# Substitutions in a nanobody against a Terricaulis DUF2383 protein

One helical glutamate stood out on the target, a DUF2383 domain-containing protein from Terricaulis: the starting nanobody's CDR2 surrounded it with polar and nonpolar side chains. All structures and outcomes here were computed by structure prediction, and none was measured.

Target sequence: MATRYADIPVLNHIATILTDARRLYHRAARLADDDRDVVNRIELTLGERSMLLTEIQERMRTLGEPPKPNGSMLGAAHMAFLDVRSVFERDVKSALVEVSRGEKYLSDELRKAMRREDVSADTRAFLGVVLDRIVSGEMRFAGKREEVEHRAL

Starting nanobody: QVQLVESGGGLVQPGGSLRLSCAASGSISGAIVMGWYRQAPGKQRELVAHILRSGVTNYADSVKGRFTISRDNAKNTVYLQMNSLKPEDTAVYYCNEERYSDDPEEELTGEPETSWGQGTQVTVSS

Predicted structure:
């Protein structure tokens, strides 16, 4: 009996979302260049998402599938996530709204992936760790809390 | 097209320190992110630290508090200060740089360009 799992397609889907999010967050940070606090907040998230992307790609390699080659899958998923609205809104407020939308979309897709019956227990557990790091706010809340606590000290 | 050359690796005792340097052949001020990865024998490559365009830094949990990434844009060089080294830090360390096109239209639709150094060996042995 062959057990068929959708682990690789699911991981690739999340990796694609992270790739699109990194591009969005980079552009958002450039739009906010005049506001150092906003740039720092966006780039903290960008850096953390870059780390998560690497971890997902390494897990795909462990499962025997290298990450997709550049360009072959990005176009379709890229447009579905980043839609034309984010490209045409060119101010700091819009950039922060789009980052927030990107983060919500990412967490929603992770939760959907974790509910799939055809995802292995090991990959589901891995996705749970990824989701925990995104929503628990270790990068957002811990970094933000540390900044506040350091100012108070 | 930017060439990256790592240096500063070597053999060090547990608890020791090393400073890795990554010299770029061109300006690093345009890079989205510069970082250090490492690959130990029999293990997959892992991210160690990033420094982003604004100076914001990120670290793998395994190196937080011990390693510090920094950069000097005037010298086009990125550093990794490694303190309190442990045998599990033994690996080849690679510098990398990622940037999107300067053209806003291509930046949105183009793929990022990634450059890698050749690597420098760090060995921590008792």
């Amino acid at each position: 009996m062959a057990t068929r799992y959708a682990d690789i397609p699911v991981l690739n889907h999340i990796a694609t979302i992270l790739t699109d999010a990194r591009r969005l967050y980079h552009r958002a940070a450039r739009l906010a260049d005049d506001d150092r606090d906003v740039v720092n907040r966006i780039e903290l998230t960008l850096g953390e998402r870059s780390m998560l992307l690497t971890e997902i790609q390494e897990r795909m390699r462990t499962l025997g599938e290298p990450p997709k080659p550049n360009g072959s899958m990005l176009g379709a998923a890229h447009m579905a996530f980043l839609d034309v609205r984010s490209v045409f809104e060119r101010d700091v407020k819009s950039a922060l709204v789009e980052v927030s939308r990107g983060e919500k979309y990412l967490s929603d897709e992770l939760r959907k992936a974790m509910r799939r019956e055809d995802v292995s227990a090991d990959t589901r557990a891995f996705l749970g760790v990824v989701l925990d790091r995104i929503v628990s706010g270790e990068m957002r809340f811990a970094g933000k809390r540390e900044e506040v606590e350091h100012r108070a000290l | 097209q930017v060439q990256l050359v790592e240096s500063g690796g070597g053999l060090v005792q547990p608890g020791g320190s090393l400073r890795l340097s990554c010299a770029a052949s061109g300006s690093i001020s345009g890079a989205i992110v510069m970082g250090w990865y490492r690959q130990a024998p029999g293990k997959q490559r892992e991210l160690v630290a990033h420094i982003l365009r604004s100076g914001v830094t990120n670290y793998a949990d395994s190196v937080k508090g011990r390693f510090t990434i920094s950069r000097d844009n005037a010298k086009n060089t990125v550093y990794l200060q490694m303190n309190s080294l442990k045998p599990e830090d033994t690996a080849v360390y690679y510098c990398n740089e990622e940037r999107y096109s300067d053209d806003p239209e291509e930046e949105l639709t183009g793929e990022p360009e990634t450059s890698w150094g050749q690597g420098t060996q760090v060995t921590v042995s008792s």

Numbering is sequential along each chain, with no antibody scheme applied. The binder's CDR2 covered that glutamate, Glu43, and the target's nearby Gly47. CDR3 lay along the target's Arg22, Arg23 and His26, while the framework reached its Met51, Thr54, Glu58 and Thr62. Each trial altered the binder and was compared with the current lead, initially the starting design.

## Asn58Tyr + Leu108Tyr

With Asn58Tyr + Leu108Tyr, predicted binding got much worse. Asn58 in CDR2 had rested on the target's Gly47, and Leu108 in CDR3 had grazed its Arg23 and Arg27. The variant had no reliable pose. An aromatic ring may have been too bulky where CDR2 closely approached the helix, but this trial alone could not separate the substitutions.

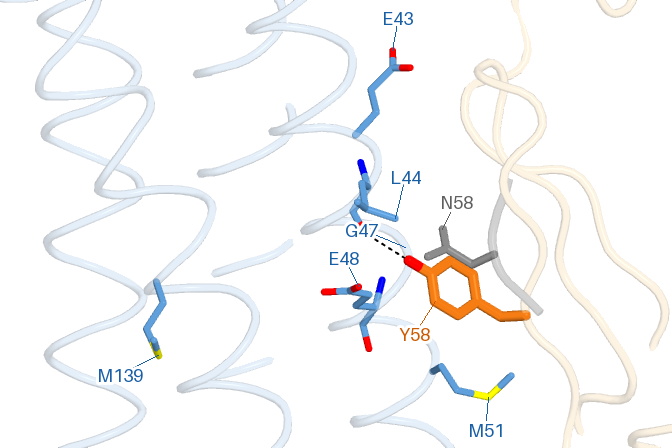
Asn58Tyr near the target's Leu44, Gly47 and Met51, with the old side chain gray, the new one orange and target residues blue. Here and below, any dashes link polar atoms that lie close in one sampled model; the discussion ignores those that don't recur across predictions.

## Arg53His + Glu98Tyr

The Arg53His + Glu98Tyr variant was predicted to bind far more loosely than the current lead. Arg53 in CDR2 had formed salt bridges with the target's Asp33 and Glu43, and Glu98 in CDR3 with its Arg22. No dependable pose emerged. Losing complementary charge in both loops was a plausible cause.

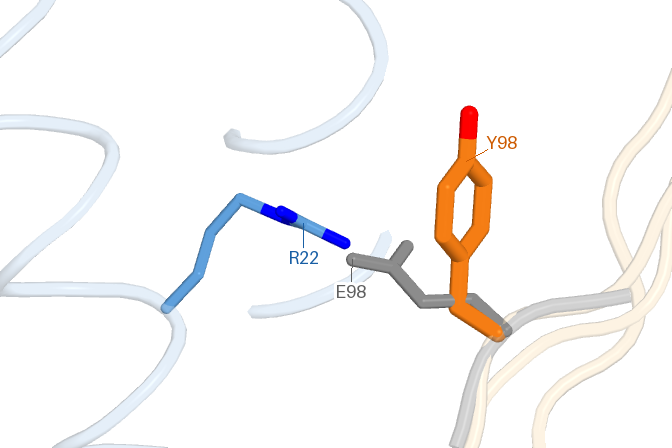
Glu98Tyr beside the target's Arg22, with the variant laid onto the earlier pose.

## Leu52Met + Glu107Tyr

Carrying Leu52Met + Glu107Tyr, the binder was expected to attach far less firmly. Leu52 in CDR2 had nestled against the target's Glu43, Leu46 and Gly47. Glu107 in CDR3 had hydrogen-bonded to its His26 and paired with Arg27 and Arg30. The variant could not be placed with confidence, leaving it open whether the flexible methionine or the bulky, uncharged tyrosine was responsible.

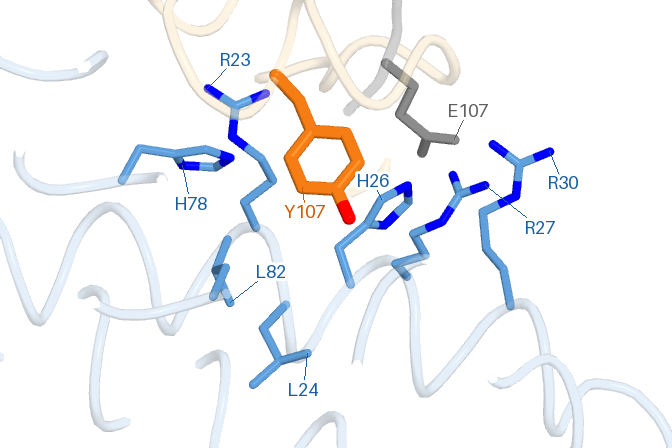
Glu107Tyr near the target's His26, Arg27 and Arg30, with the variant laid onto the earlier pose.

## Asn58Ile + Leu108Tyr

Asn58Ile + Leu108Tyr, when placed in the current lead, shifted predicted binding favorably, and both were carried forward. Ile58 kept the contact with the target's Gly47 and added Leu44, a natural partner for an aliphatic side chain. Tyr108 hydrogen-bonded to the target's Arg27 and, through backbone, Arg23, and leaned on Arg85. The binder's Tyr100 gained a hydrogen bond to the Arg23 backbone, while its Glu107 left the target's His26.

This variant differed from the first only at position 58, so isoleucine clearly suited that site better than tyrosine.

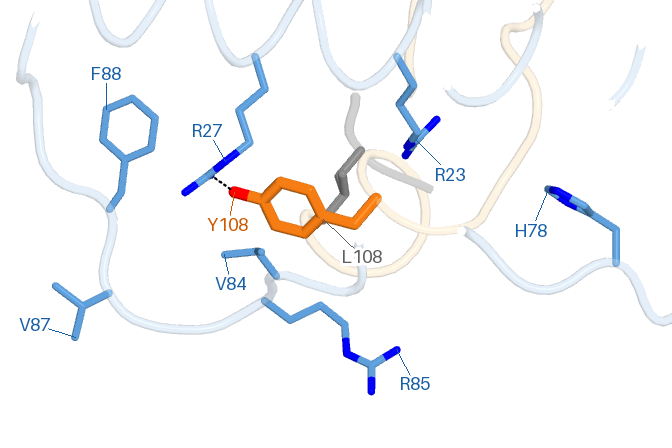
Leu108Tyr near the target's Arg23, Arg27 and Arg85.

## Glu105Asp + Tyr108Leu

Glu105Asp + Tyr108Leu made little difference to modelled binding, and the lead was retained. Neither acid at CDR3 position 105 touched the target steadily. Restoring Leu108 exchanged the arginine contacts for packing on the target's Val84, and the binder's Tyr100 lost its new hydrogen bond. Tyr108 thus looked dispensable, which suggested, without proving, that Ile58 had supplied the preceding gain.

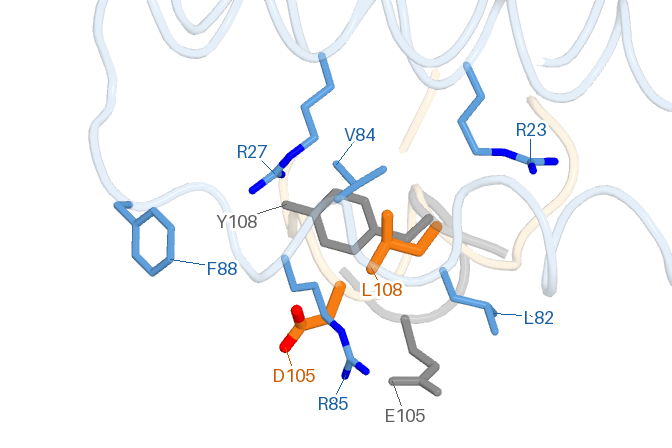
Tyr108Leu and Glu105Asp, with the target's Arg23, Arg27, Val84 and Arg85.

## Glu107Leu + Glu111Leu

Given Glu107Leu + Glu111Leu, the binder was predicted to bind about as before, and neither was kept. Position 107 retained a backbone hydrogen bond to the target's Arg23. Glu111, also in CDR3, had hydrogen-bonded to the target's Ser72 and touched Leu74, whereas Leu111 lay against His78. The binder's Tyr108 left the target's Arg85. Neither carboxylate appeared essential in this lead.

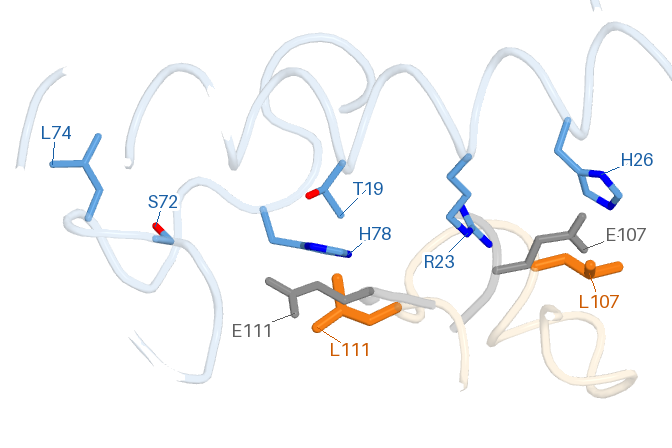
Glu111Leu and Glu107Leu, with the target's Arg23, Ser72, Leu74 and His78.

## His50Leu + Glu111Asp

When it came to His50Leu + Glu111Asp, predicted binding got better, and the variant became the current lead. His50 in CDR2 had touched the target's Ser50, whereas Leu50 joined the binder's Leu52 and Ile58 over the target's Gly47. Glycine leaves a helix surface open, which may have suited this cluster of aliphatic side chains. The shorter Asp111 traded the target's Ser72 and Leu74 for Asn70. Neither substitution could be credited alone.

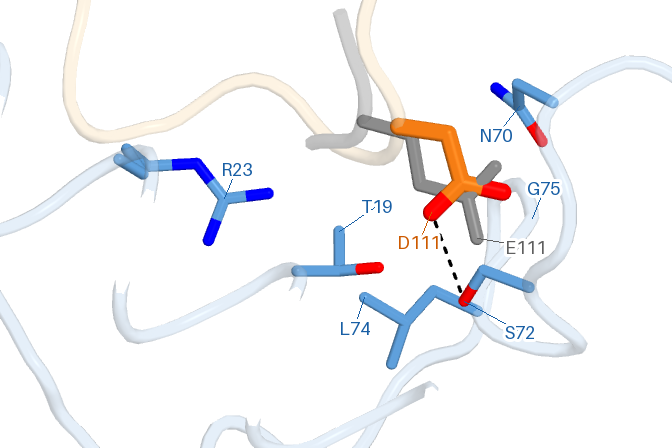
Glu111Asp near the target's Asn70, Ser72 and Leu74.

## Val56Lys + Pro112Gln

The Val56Lys + Pro112Gln variant was computed to be a much looser binder than the current lead. Val56 in CDR2 had covered the target's Asn40, Glu43 and Leu44, but Lys56 kept only Leu44. Pro112 in CDR3 had skimmed the target's Thr19 and Arg22, whereas Gln112 hydrogen-bonded to His26. The binder shifted, pulling its framework Tyr37 off the target's Thr54 and its Gln44 off Glu58 and Thr62. A long, charged lysine may have been a poor replacement for compact valine.

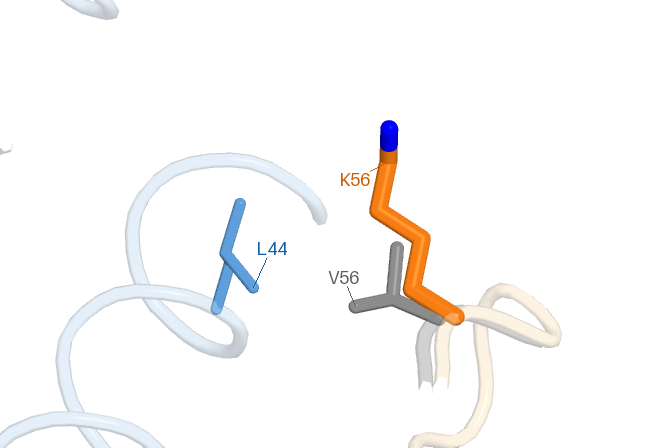
Val56Lys beside the target's Leu44, with the old binder laid onto the new pose.

## Leu50Trp + Pro112Leu

Carrying Leu50Trp + Pro112Leu, the binder was predicted to hold far less firmly. Leu50 had sat directly on the target's Gly47, while Pro112 had been peripheral. No trustworthy pose resulted. The large indole may have crowded the helix, although losing proline could also have altered CDR3.

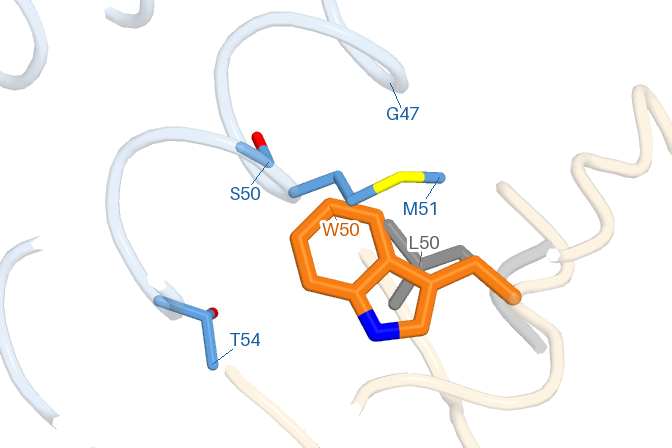
Leu50Trp near the target's Gly47, Ser50, Met51 and Thr54.

## Leu52Ile + Glu107Asn

Introduced into the current lead, Leu52Ile + Glu107Asn shifted predicted binding sharply for the worse. Ile52 kept the target's Glu43 but exchanged Leu46 and Gly47 for Leu44. Glu107 had by now only brushed the target's Arg23, and Asn107 hydrogen-bonded to Arg30. The pose moved, breaking the salt bridge from the binder's Arg53 to the target's Asp33 and bringing the binder's Glu46 near the like-charged target Glu58. Since position 107 had tolerated leucine, isoleucine's branching close to the backbone was the likelier problem.

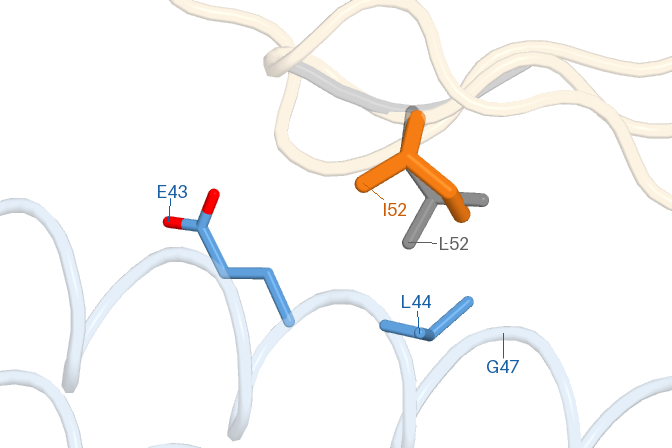
Leu52Ile near the target's Glu43, Leu44 and Gly47, with the old binder laid onto the new pose.

## Pro112Ala + Thr114Ile

Pro112Ala + Thr114Ile was essentially neutral for predicted binding and was not adopted. Ala112 only grazed the target's Arg23, and CDR3 position 114 had no stable contact before or after. Proline therefore seemed unnecessary at 112, pointing toward Lys56 and Trp50 in the earlier losses, although larger residues at 112 might also have interfered.

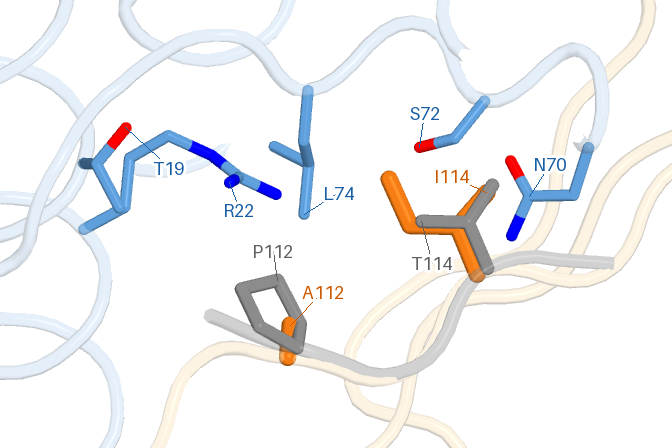
Pro112Ala and Thr114Ile, with the target's Thr19, Arg22 and Asn70.

## Leu52Trp + Glu106Tyr

With Leu52Trp + Glu106Tyr, the binder was expected to bind far less readily. Trp52 kept leucine's partners and also reached the target's His26. Tyr106 in CDR3 met the target's Arg30, where glutamate had made no lasting contact. However, the binder moved, and its Tyr37 and Gln44 lost their hold on the target's Thr54, Glu58 and Thr62. The added rings apparently made local contacts at the expense of the overall fit.

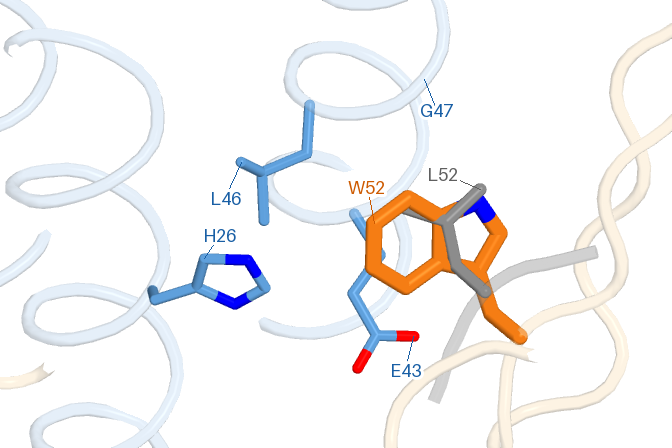
Leu52Trp near the target's His26, Glu43, Leu46 and Gly47.

## Ser54Asp + Thr114His

For Ser54Asp + Thr114His, predicted binding got worse. Ser54 in CDR2 had hydrogen-bonded to the target's Glu43 through both side chain and backbone. Asp54 lost those bonds and touched the target's Asn40, as the pose shifted and the binder's Tyr37 and Gln44 disengaged again. Position 114 still made no steady contact, so repulsion between aspartate and Glu43 was the likelier explanation.

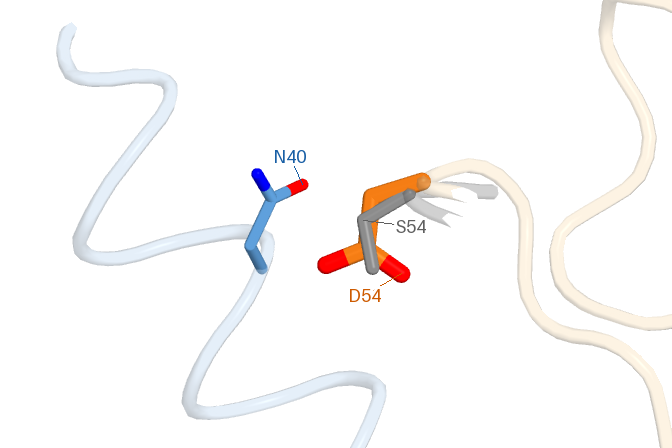
Ser54Asp beside the target's Asn40, with the old binder laid onto the new pose.

## Glu106Pro + Thr109Asp

The Glu106Pro + Thr109Asp variant was modelled as a looser binder than the current lead. Pro106 came within faint reach of the target's Arg27, and Asp109, like the threonine before it, skimmed Arg23. Far from these CDR3 sites, the binder's Gln44 lost its hydrogen bond to the target's Thr62. The local contacts did not explain the decline.

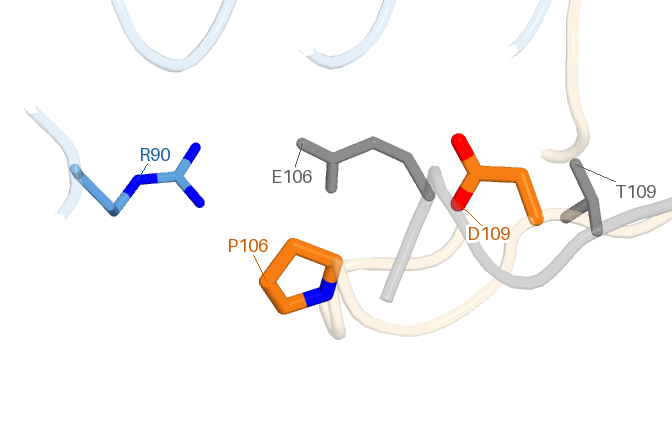
Glu106Pro and Thr109Asp with the target's Arg90, the old binder laid onto the new pose.

## Tyr100Ala + Asp111Glu

Carrying Tyr100Ala + Asp111Glu, the binder was predicted to attach much less firmly. Tyr100 in CDR3 had lain across the target's Arg23 and His26 and hydrogen-bonded to the Arg23 backbone, while Asp111 had touched its Asn70. No convincing pose remained. Earlier leads had accommodated Glu111, so removal of the tyrosine ring was the more probable cause.

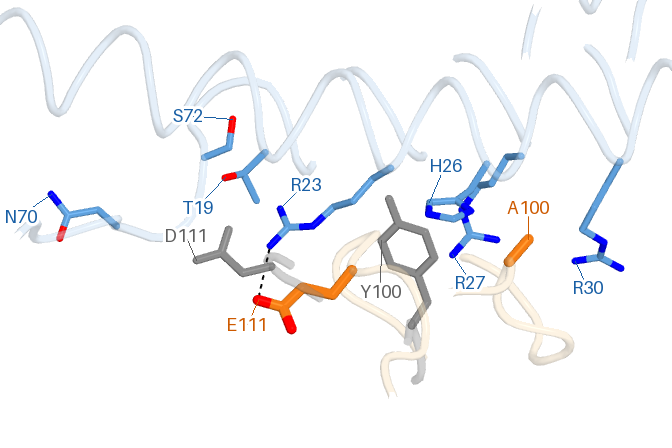
Asp111Glu and Tyr100Ala, with the target's Arg23, His26 and Asn70.

## The final design and the target's preferences

The best design combined His50Leu + Asn58Ile + Leu108Tyr + Glu111Asp. Its interface was modelled with confidence, and its predicted binding was far better than that of the start.

Final nanobody: QVQLVESGGGLVQPGGSLRLSCAASGSISGAIVMGWYRQAPGKQRELVALILRSGVTIYADSVKGRFTISRDNAKNTVYLQMNSLKPEDTAVYYCNEERYSDDPEEEYTGDPETSWGQGTQVTVSS

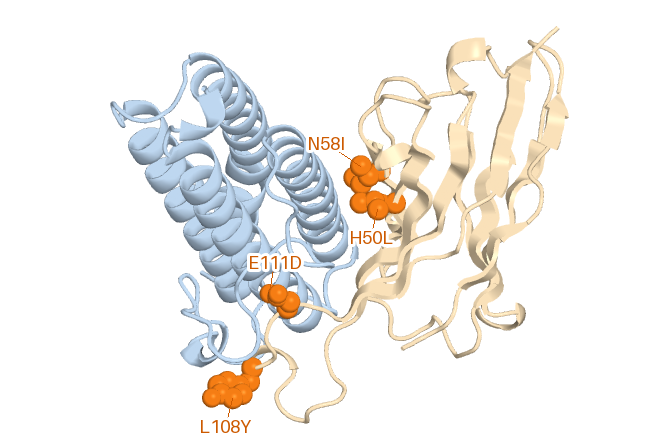
The final complex, with the target pale blue, the binder pale orange and side chains that differ from the start as orange spheres.

The predictions favored medium-sized aliphatic side chains over the target's Leu44, Leu46 and Gly47, supplied by the binder's Leu50, Leu52, Val56 and Ile58. The target's acidic Glu43 and Asp33 were matched by a positive charge, Arg53, and a small hydrogen-bond donor, Ser54. On the target's basic helix, Arg22 paired with the binder's Glu98, while Arg23 and His26 took the aromatic ring of Tyr100. The binder's framework Tyr37 and Gln44 held the target's Thr54, Glu58 and Thr62, contacts that were repeatedly lost when the pose shifted.

Binder positions 105, 107, 108, 111, 112 and 114 each tolerated some change. The predictions disfavored variants with large aromatics at 50, 52 or 58, any tested replacement of Leu52, lysine at 56 or an acid at 54, and those lacking Tyr100 or the Arg53 and Glu98 charges. Because substitutions were tested in pairs, most of these single-position preferences remained inferences.